Nanobody mutations against a Bradyrhizobium XRE family regulator

The target is a DNA-binding XRE family transcriptional regulator from Bradyrhizobium.

Target sequence: MAEILTPTLIRAVRALLHMDQAGLAESSGISRKTISLIEANENPPEDPRRIKVLNDLQLHLEQEWGVEFTFGTKRVGEGVRLKRPYEPKQSKPKPES

Starting nanobody, numbered sequentially along the chain: EVQLVESGGGLVQPGGSLRLSCAASGFTISGGYWSWVRQAPGKGLEWVADISGPSGSTYYVDSVKGRFTISRDNAKKSLYLQMNSLRAEDTAVYYCARTRVSDNGGREIYHRGQGTLVTVSS

Structure prediction before any mutation:
């Protein structure tokens, strides 16, 4: 499963984007509990629903936040970079009561 | 303030078609997960269709598969449900919803609109 987000890549991208887990959850539409469980589990995912969530998260980060991932190979370690300089961003609208 | 406003419901004969629309207002929506859910009179909510913001992947409940099509226009902040070959069992109030994905593969409604009534009757 070399081409799926790892817990380490998710933590790294959160650091680059100045996001905690709650911020990533709000931005992506994935529950905070699910993000926490994904980041806590170093085992490769086997559940198709978890794999779909991880694929959606990757696309979200690439499309919305301008992130580029490198997945590990025999010759290249995994990594993440910003395609353009970081700019602080309003992450969500306020809820109304 | 998040507001989701459904429209396009009405009375239609079996075999007919309707197109529901949902306009989001009050904030910028980007990414995330969007759904149509319905509630028949006296019954609970039933998940009808969803679309993933990032990938555009869709899901449909089996009873509507091949008859209903979910779509969206992110620039217009609008969600649509094309309903063809309508049946009496499709009679319900239809809601558009912003949803969250949980670790069990389920979806939780975060916001929904006030709904639009679809009545399928001779």
């Amino acid at each position: 499963m070399a081409e799926i987000l790892t817990p380490t890549l998710i933590r790294a991208v959160r650091a680059l984007l100045h996001m905690d887990q709650a911020g990533l959850a709000e931005s992506s539409g994935i529950s905070r509990k699910t993000i926490s469980l994904i980041e806590a589990n170093e085992n490769p995912p086997e559940d198709p629903r978890r794999i779909k969530v991880l694929n959606d998260l990757q696309l979200h980060l690439e499309q919305e936040w301008g992130v580029e991932f490198t997945f590990g190979t025999k010759r290249v370690g995994e990594g993440v970079r910003l395609k353009r300089p970081y700019e602080p961003k309003q992450s969500k609208p306020k809820p109304e009561s | 303030e998040v507001q989701l406003v459904e429209s396009g419901g009405g009375l239609v004969q079996p075999g007919g078609s309707l197109r529901l629309s949902c306009a989001a207002s009050g904030f910028t929506i980007s990414g995330g997960y969007w759904s149509w859910v319905r509630q028949a009179p006296g019954k609970g909510l039933e998940w009808v269709a969803d679309i993933s913001g990032p990938s555009g992947s869709t899901y449909y409940v089996d009873s509507v598969k091949g008859r209903f099509t979910i779509s969206r226009d992110n620039a217009k902040k609008s969600l649509y449900l094309q309903m063809n070959s309508l049946r009496a069992e499709d009679t319900a109030v239809y809601y558009c919803a912003r949803t969250r994905v949980s670790d069990n593969g389920g979806r939780e409604i975060y916001h929904r609109g006030q709904g639009t009534l679809v009545t399928v009757s001779s």

Every structure and effect on binding here is a computed prediction, presumably a sensible guess but never a measurement.

(1) The first mutant pairs Y33->W in the nanobody's CDR1 loop with V101->I in CDR3. Y33 lies against target G29, I30 and D56 and hydrogen bonds to D56, while V101 pairs backbone to backbone with target G29 and S31. The mutant ranks lower than the starting design, which remains the incumbent. No reliable binding pose emerges. Both side chains grow, so crowding is plausible, but either could be responsible.

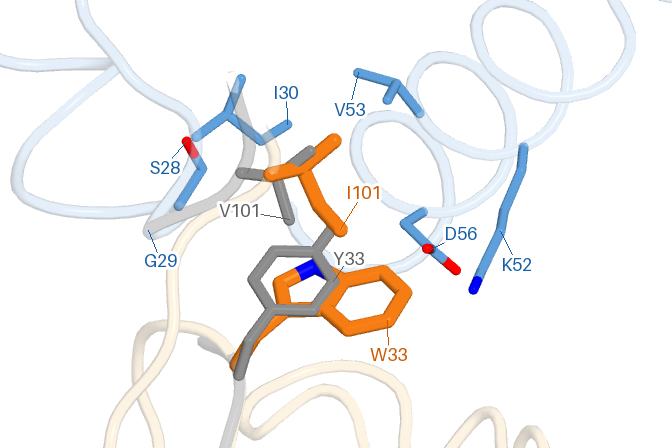
Y33->W and V101->I near target G29, I30 and D56, with old side chains in gray, new ones in orange and target residues in blue. The close-ups each come from a single predicted structure, whose polar contacts are dashed; the text counts only contacts that most of the models share.

(2) Y33->V, on its own, swaps the tyrosine that touches target G29, I30 and D56 for a small, branched side chain. Predicted binding is reduced, and the nanobody's placement is uncertain. Valine has neither a broad ring nor a hydroxyl to offer the aspartate, which suggests that hydrophobic character alone is not enough here.

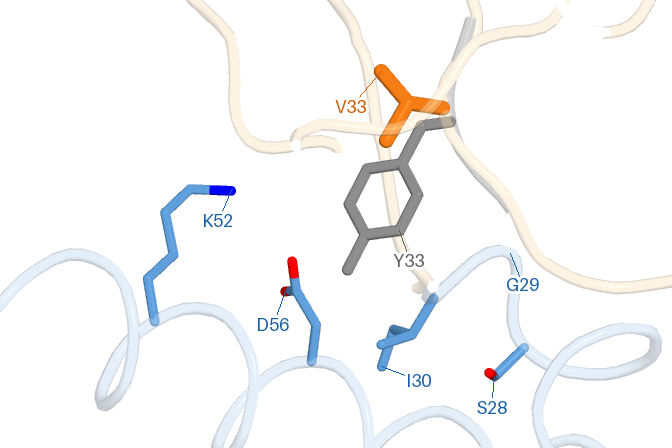
Y33->V, overlaid on the incumbent's pose, beside target G29, I30 and D56.

(3) Next come S52->G in CDR2 and D103->A in CDR3. S52 hydrogen bonds to target D56, and D103 rests against target T34 and bonds to it through its own backbone. The pair is computed to be unfavorable. There is no dependable structure to inspect, but trimming both side chains probably gives up useful contact, and glycine may also loosen CDR2.

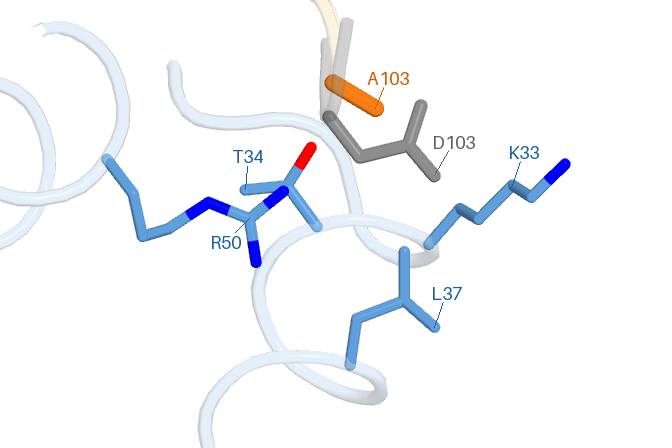
D103->A with target K33, T34, L37 and R50.

(4) S52->N replaces the serine that hydrogen bonds to target D56 with a longer polar residue. This mutant ranks higher and becomes the incumbent. N52 sits against D56 without the old hydrogen bond, and the nanobody's S55 now presses against that aspartate too. A snugger fit around D56 seems to outweigh the lost bond.

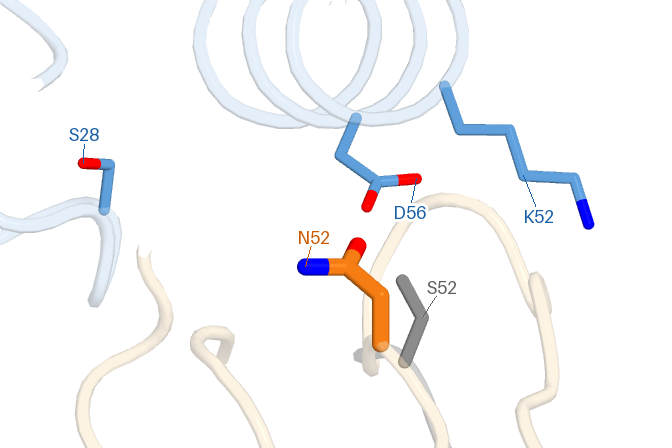
S52->N near target S28, K52 and D56.

(5) Y33->S is combined with P54->L. Y33 covers target G29, I30 and D56, while P54 in CDR2 leans on target L59 and H60 and uses its backbone to hydrogen bond with target Q63. Predicted binding is sharply reduced, with no trustworthy pose. Serine is probably too short to stand in for tyrosine, and leucine may crowd the target helix, though the two effects cannot be separated.

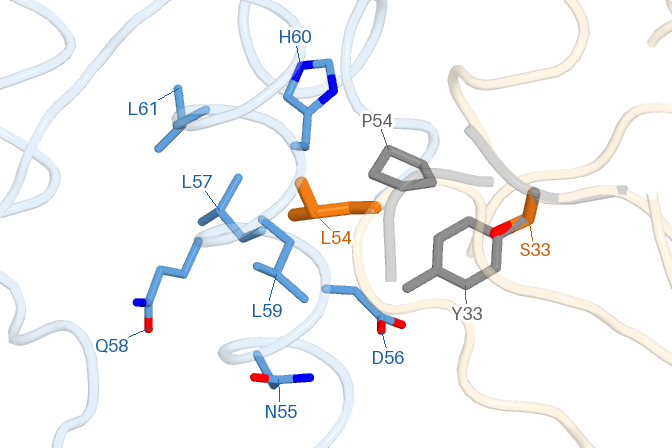
P54->L and Y33->S, overlaid on the incumbent's pose, by target D56, L59 and H60.

(6) In the incumbent, S102 of CDR3 hydrogen bonds to target S31, and S102->M puts a long, nonpolar side chain in its place. The mutation is predicted to be harmful. The complex is too uncertain to show new contacts, but methionine lacks the serine's hydroxyl and may be a poor match for this polar spot.

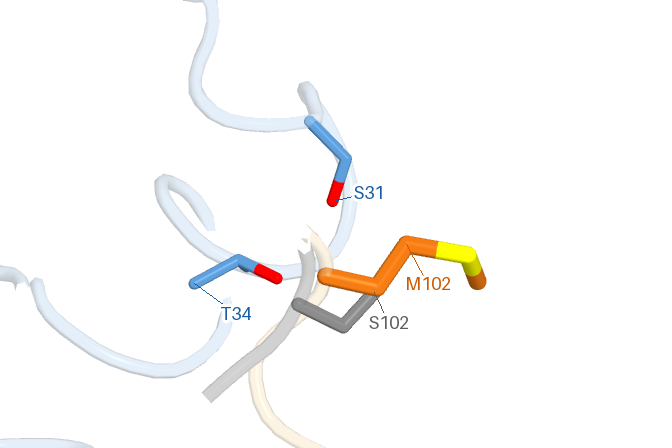
S102->M beside target S31 and T34.

(7) Two aromatic residues arrive with T28->W and V101->Y. T28 in CDR1 has no consistent contact with the target, whereas V101 makes the backbone pairing with target G29 and S31. The mutant ranks far lower, and its binding geometry is unresolved. Backbone pairing needs the chains close together, so a bulky tyrosine might push them apart, although the tryptophan could also contribute.

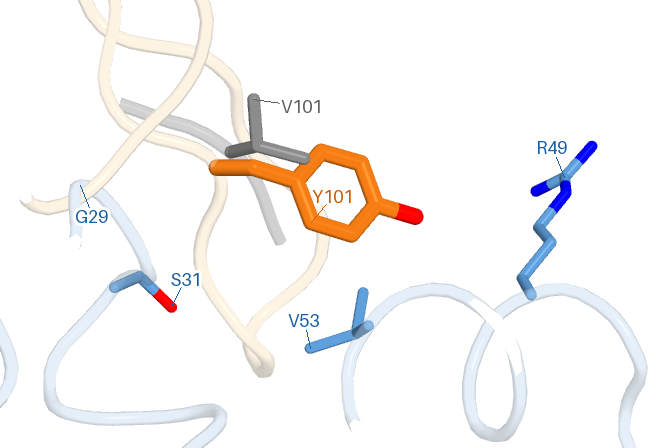
V101->Y, overlaid on the incumbent's pose, among target G29, S31, R49 and V53.

(8) This mutant carries Y59->W in CDR2 and N104->R in CDR3. Y59 only grazes target K52, and the backbone of N104 hydrogen bonds to target R49. Predicted binding is improved, so both mutations are kept. W59 still just brushes K52, R104 retains the backbone bond, and the nanobody's S102 loses its hydrogen bond to target S31. These contacts do not explain the gain.

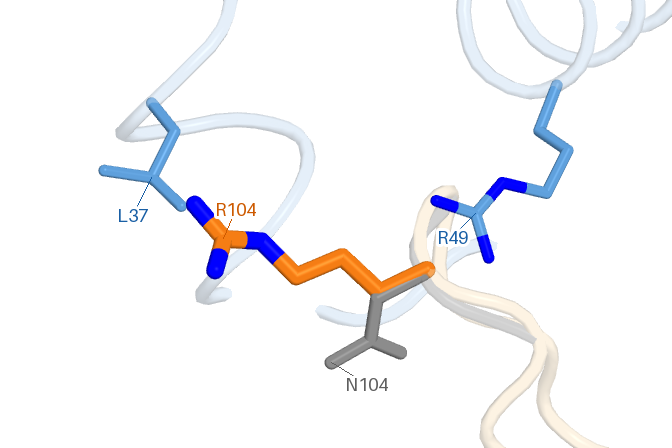
N104->R with target L37 and R49.

(9) P54->A and R100->T shrink two side chains. At this stage P54 touches target H60 and bonds through its backbone to target Q63, while R100 lies against target S31. The combination is computed to be favorable and takes over as incumbent. A54 and T100 preserve those contacts. Elsewhere in CDR3, R98 gains hydrogen bonds to the backbone of target E26 and S27, and Y110 gains one to E26. Removing the long arginine may let these neighbors approach, but the alanine could matter as well.

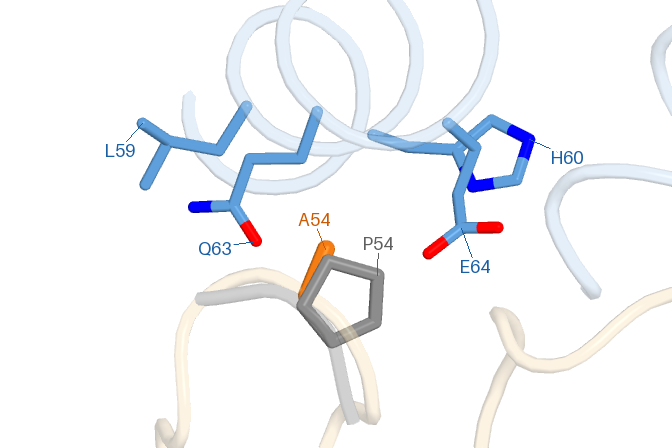
P54->A near target L59, H60, Q63 and E64.

(10) N52->R comes with D103->L. N52 sits against target D56. D103, besides its backbone bond to target T34, now nestles among target T34, R50 and V53 and forms a salt bridge with R50. The pair is predicted to be very harmful, and no convincing complex results. Leucine cannot keep the salt bridge, and arginine may be too long for the space by D56 despite its complementary charge.

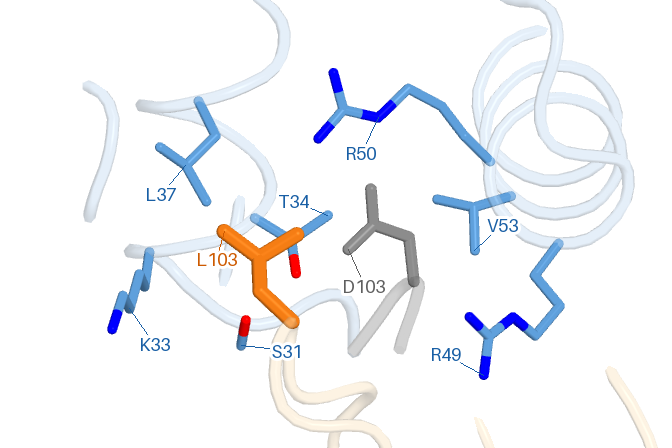
D103->L, overlaid on the incumbent's pose, among target T34, R50 and V53.

(11) G105->Y adds a large ring at a CDR3 glycine that makes only glancing contact with target R49. It ranks far below the incumbent, without a settled pose. Glycine allows backbone shapes that other residues resist, so the loop may need that freedom, or there may simply be no room for a ring.

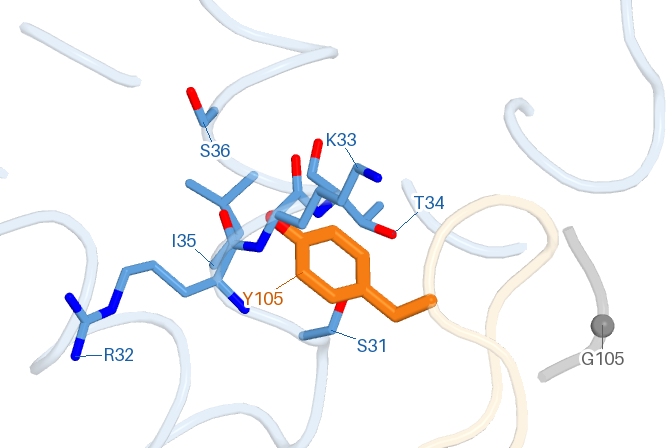
G105->Y, overlaid on the incumbent's pose, alongside target S31 through S36.

(12) Both S30->F and Y33->R fall in CDR1. S30 hydrogen bonds to target E64, and Y33 rests on target G29 and D56, hydrogen bonding to the latter. The mutant is computed to be strongly unfavorable, and its contacts cannot be read with confidence. Phenylalanine has no hydroxyl for E64, and arginine, though it could pair with D56, probably cannot reproduce the tyrosine's fit.

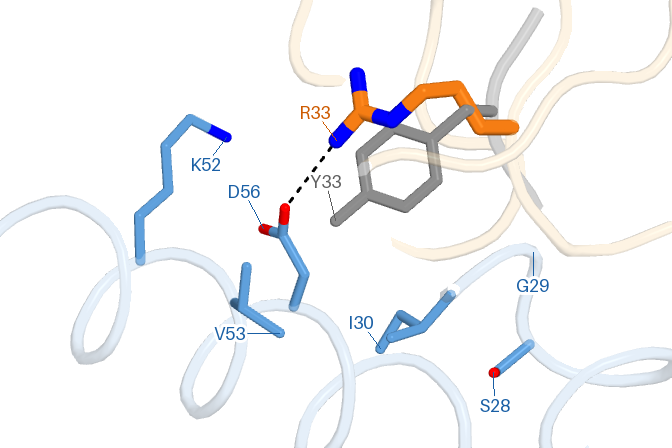
Y33->R near target G29, I30, K52 and D56.

(13) S102->D and R104->Q make CDR3 more negative. S102 now lightly touches target S31, T34 and V53, and R104 bonds to target R49 through its backbone. Together they are predicted to be helpful, and both carry forward. D102 keeps the same light contacts, while Q104 hydrogen bonds to R49 with its side chain. That bond may help, as may a better charge match with target R49 and R50, but neither mutation is tested alone.

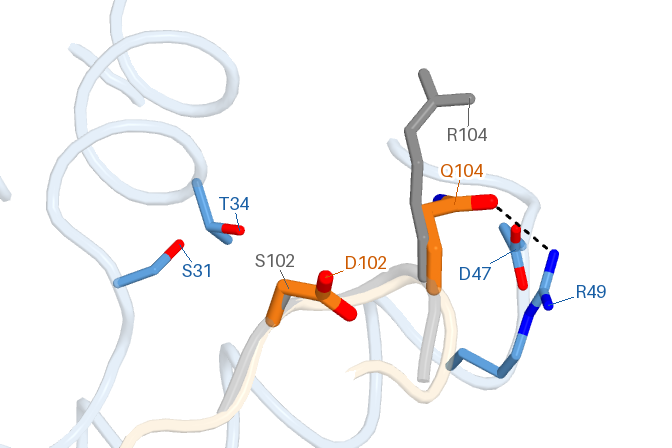
S102->D and R104->Q with target S31, T34, D47 and R49.

(14) D103->Y replaces the aspartate that touches target T34, R50 and V53 and forms the salt bridge with R50. Predicted binding is reduced. Y103 keeps the packing and the backbone bond to T34 and even reaches target I38, while the nanobody's Q104 adds a backbone bond to target R49. The salt bridge is gone, however, which suggests that charge pairing is worth more here than extra contact surface.

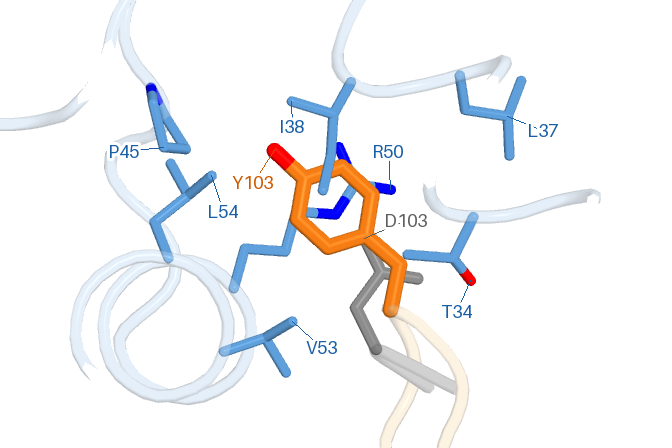
D103->Y among target T34, I38, R50 and V53.

(15) A54->P restores the earlier proline, alongside Q104->T. A54 meets target H60 and Q63, and Q104 hydrogen bonds to target R49. This mutant ranks much lower. P54 adds contact with target L59, but T104 bonds to R49 only through its backbone. The nanobody also loses the hydrogen bond from S57 to target K52 and the contact between D103 and target V53. Rigid proline and short, branched threonine may each shift their loops, though their shares of the loss are unknown.

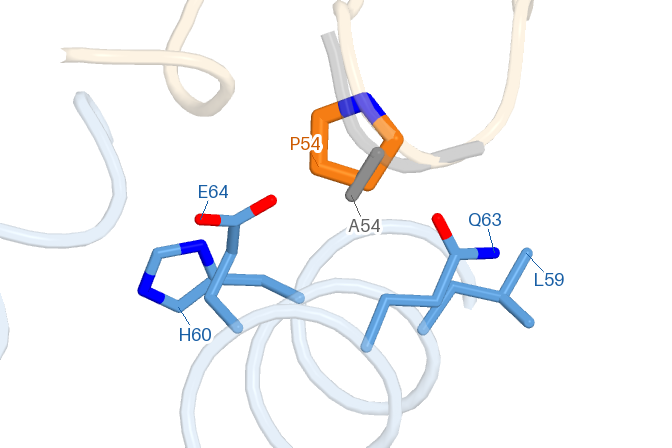
A54->P beside target L59, H60, Q63 and E64.

(16) S30->T and T100->Q enlarge two polar residues. S30 hydrogen bonds to target E64, and T100 lies against target S31. The pair is computed to be unfavorable, so the incumbent stays. T30 and Q100 make the same contacts as their predecessors, leaving no evident reason for the drop.

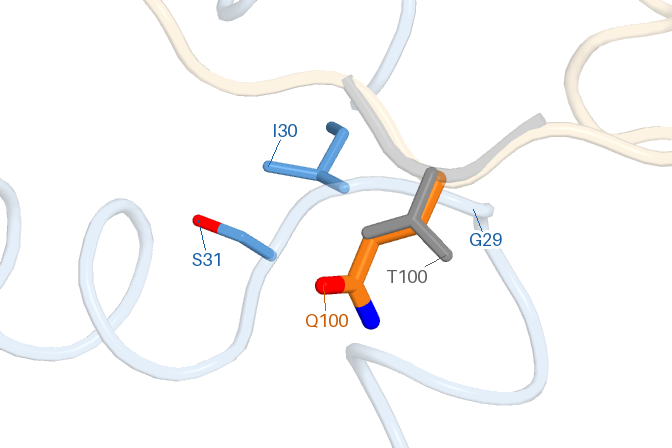
T100->Q near target G29, I30 and S31.

The best design overall is mutant 13, which ranks far higher than the start and has a confidently predicted interface. Its net mutations are S52->N, P54->A, Y59->W, R100->T, S102->D and N104->Q.

Final sequence: EVQLVESGGGLVQPGGSLRLSCAASGFTISGGYWSWVRQAPGKGLEWVADINGASGSTWYVDSVKGRFTISRDNAKKSLYLQMNSLRAEDTAVYYCARTTVDDQGGREIYHRGQGTLVTVSS

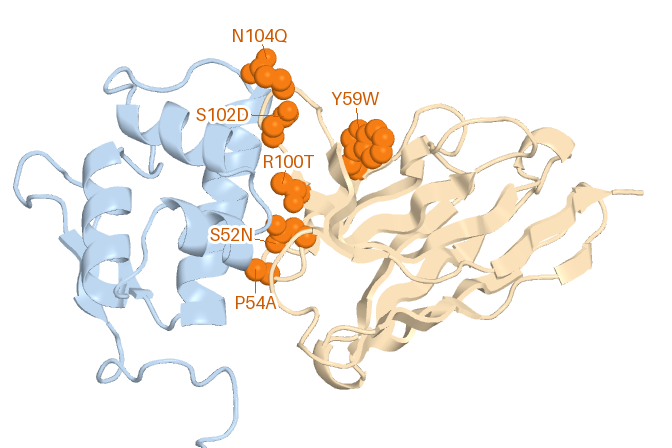
The final complex, with the target in pale blue, the nanobody in pale orange and side chains that differ from the start as orange spheres.

Against this target, the predictions favor a close, largely polar fit along the helix carrying target D56. The nanobody surrounds that aspartate with tyrosine at 33, asparagine at 52 and serine at 55, and every mutant that replaces Y33 ranks lower. Small hydroxyl side chains at nanobody positions 30 and 57 reach target E64 and K52, respectively. At 54, facing target H60 and Q63, alanine appears preferable to proline, although that exchange always comes with another mutation.

In CDR3, the predictions favor keeping V101, whose backbone pairs with target G29 and S31, and an aspartate at 103 for the salt bridge with target R50. Threonine at 100, aspartate at 102 and glutamine at 104 belong to favorable pairs, with Q104 bonding to target R49. The nanobody's R98 and Y110 supply hydrogen bonds around target E26.

The predictions argue against giving up the charge at 103, putting methionine at 102 or replacing G105 with a large ring, and less directly against extra bulk at 30 or 101. Added contact surface alone does not earn a higher rank, and well-placed polar groups of suitable size and charge appear to count for more.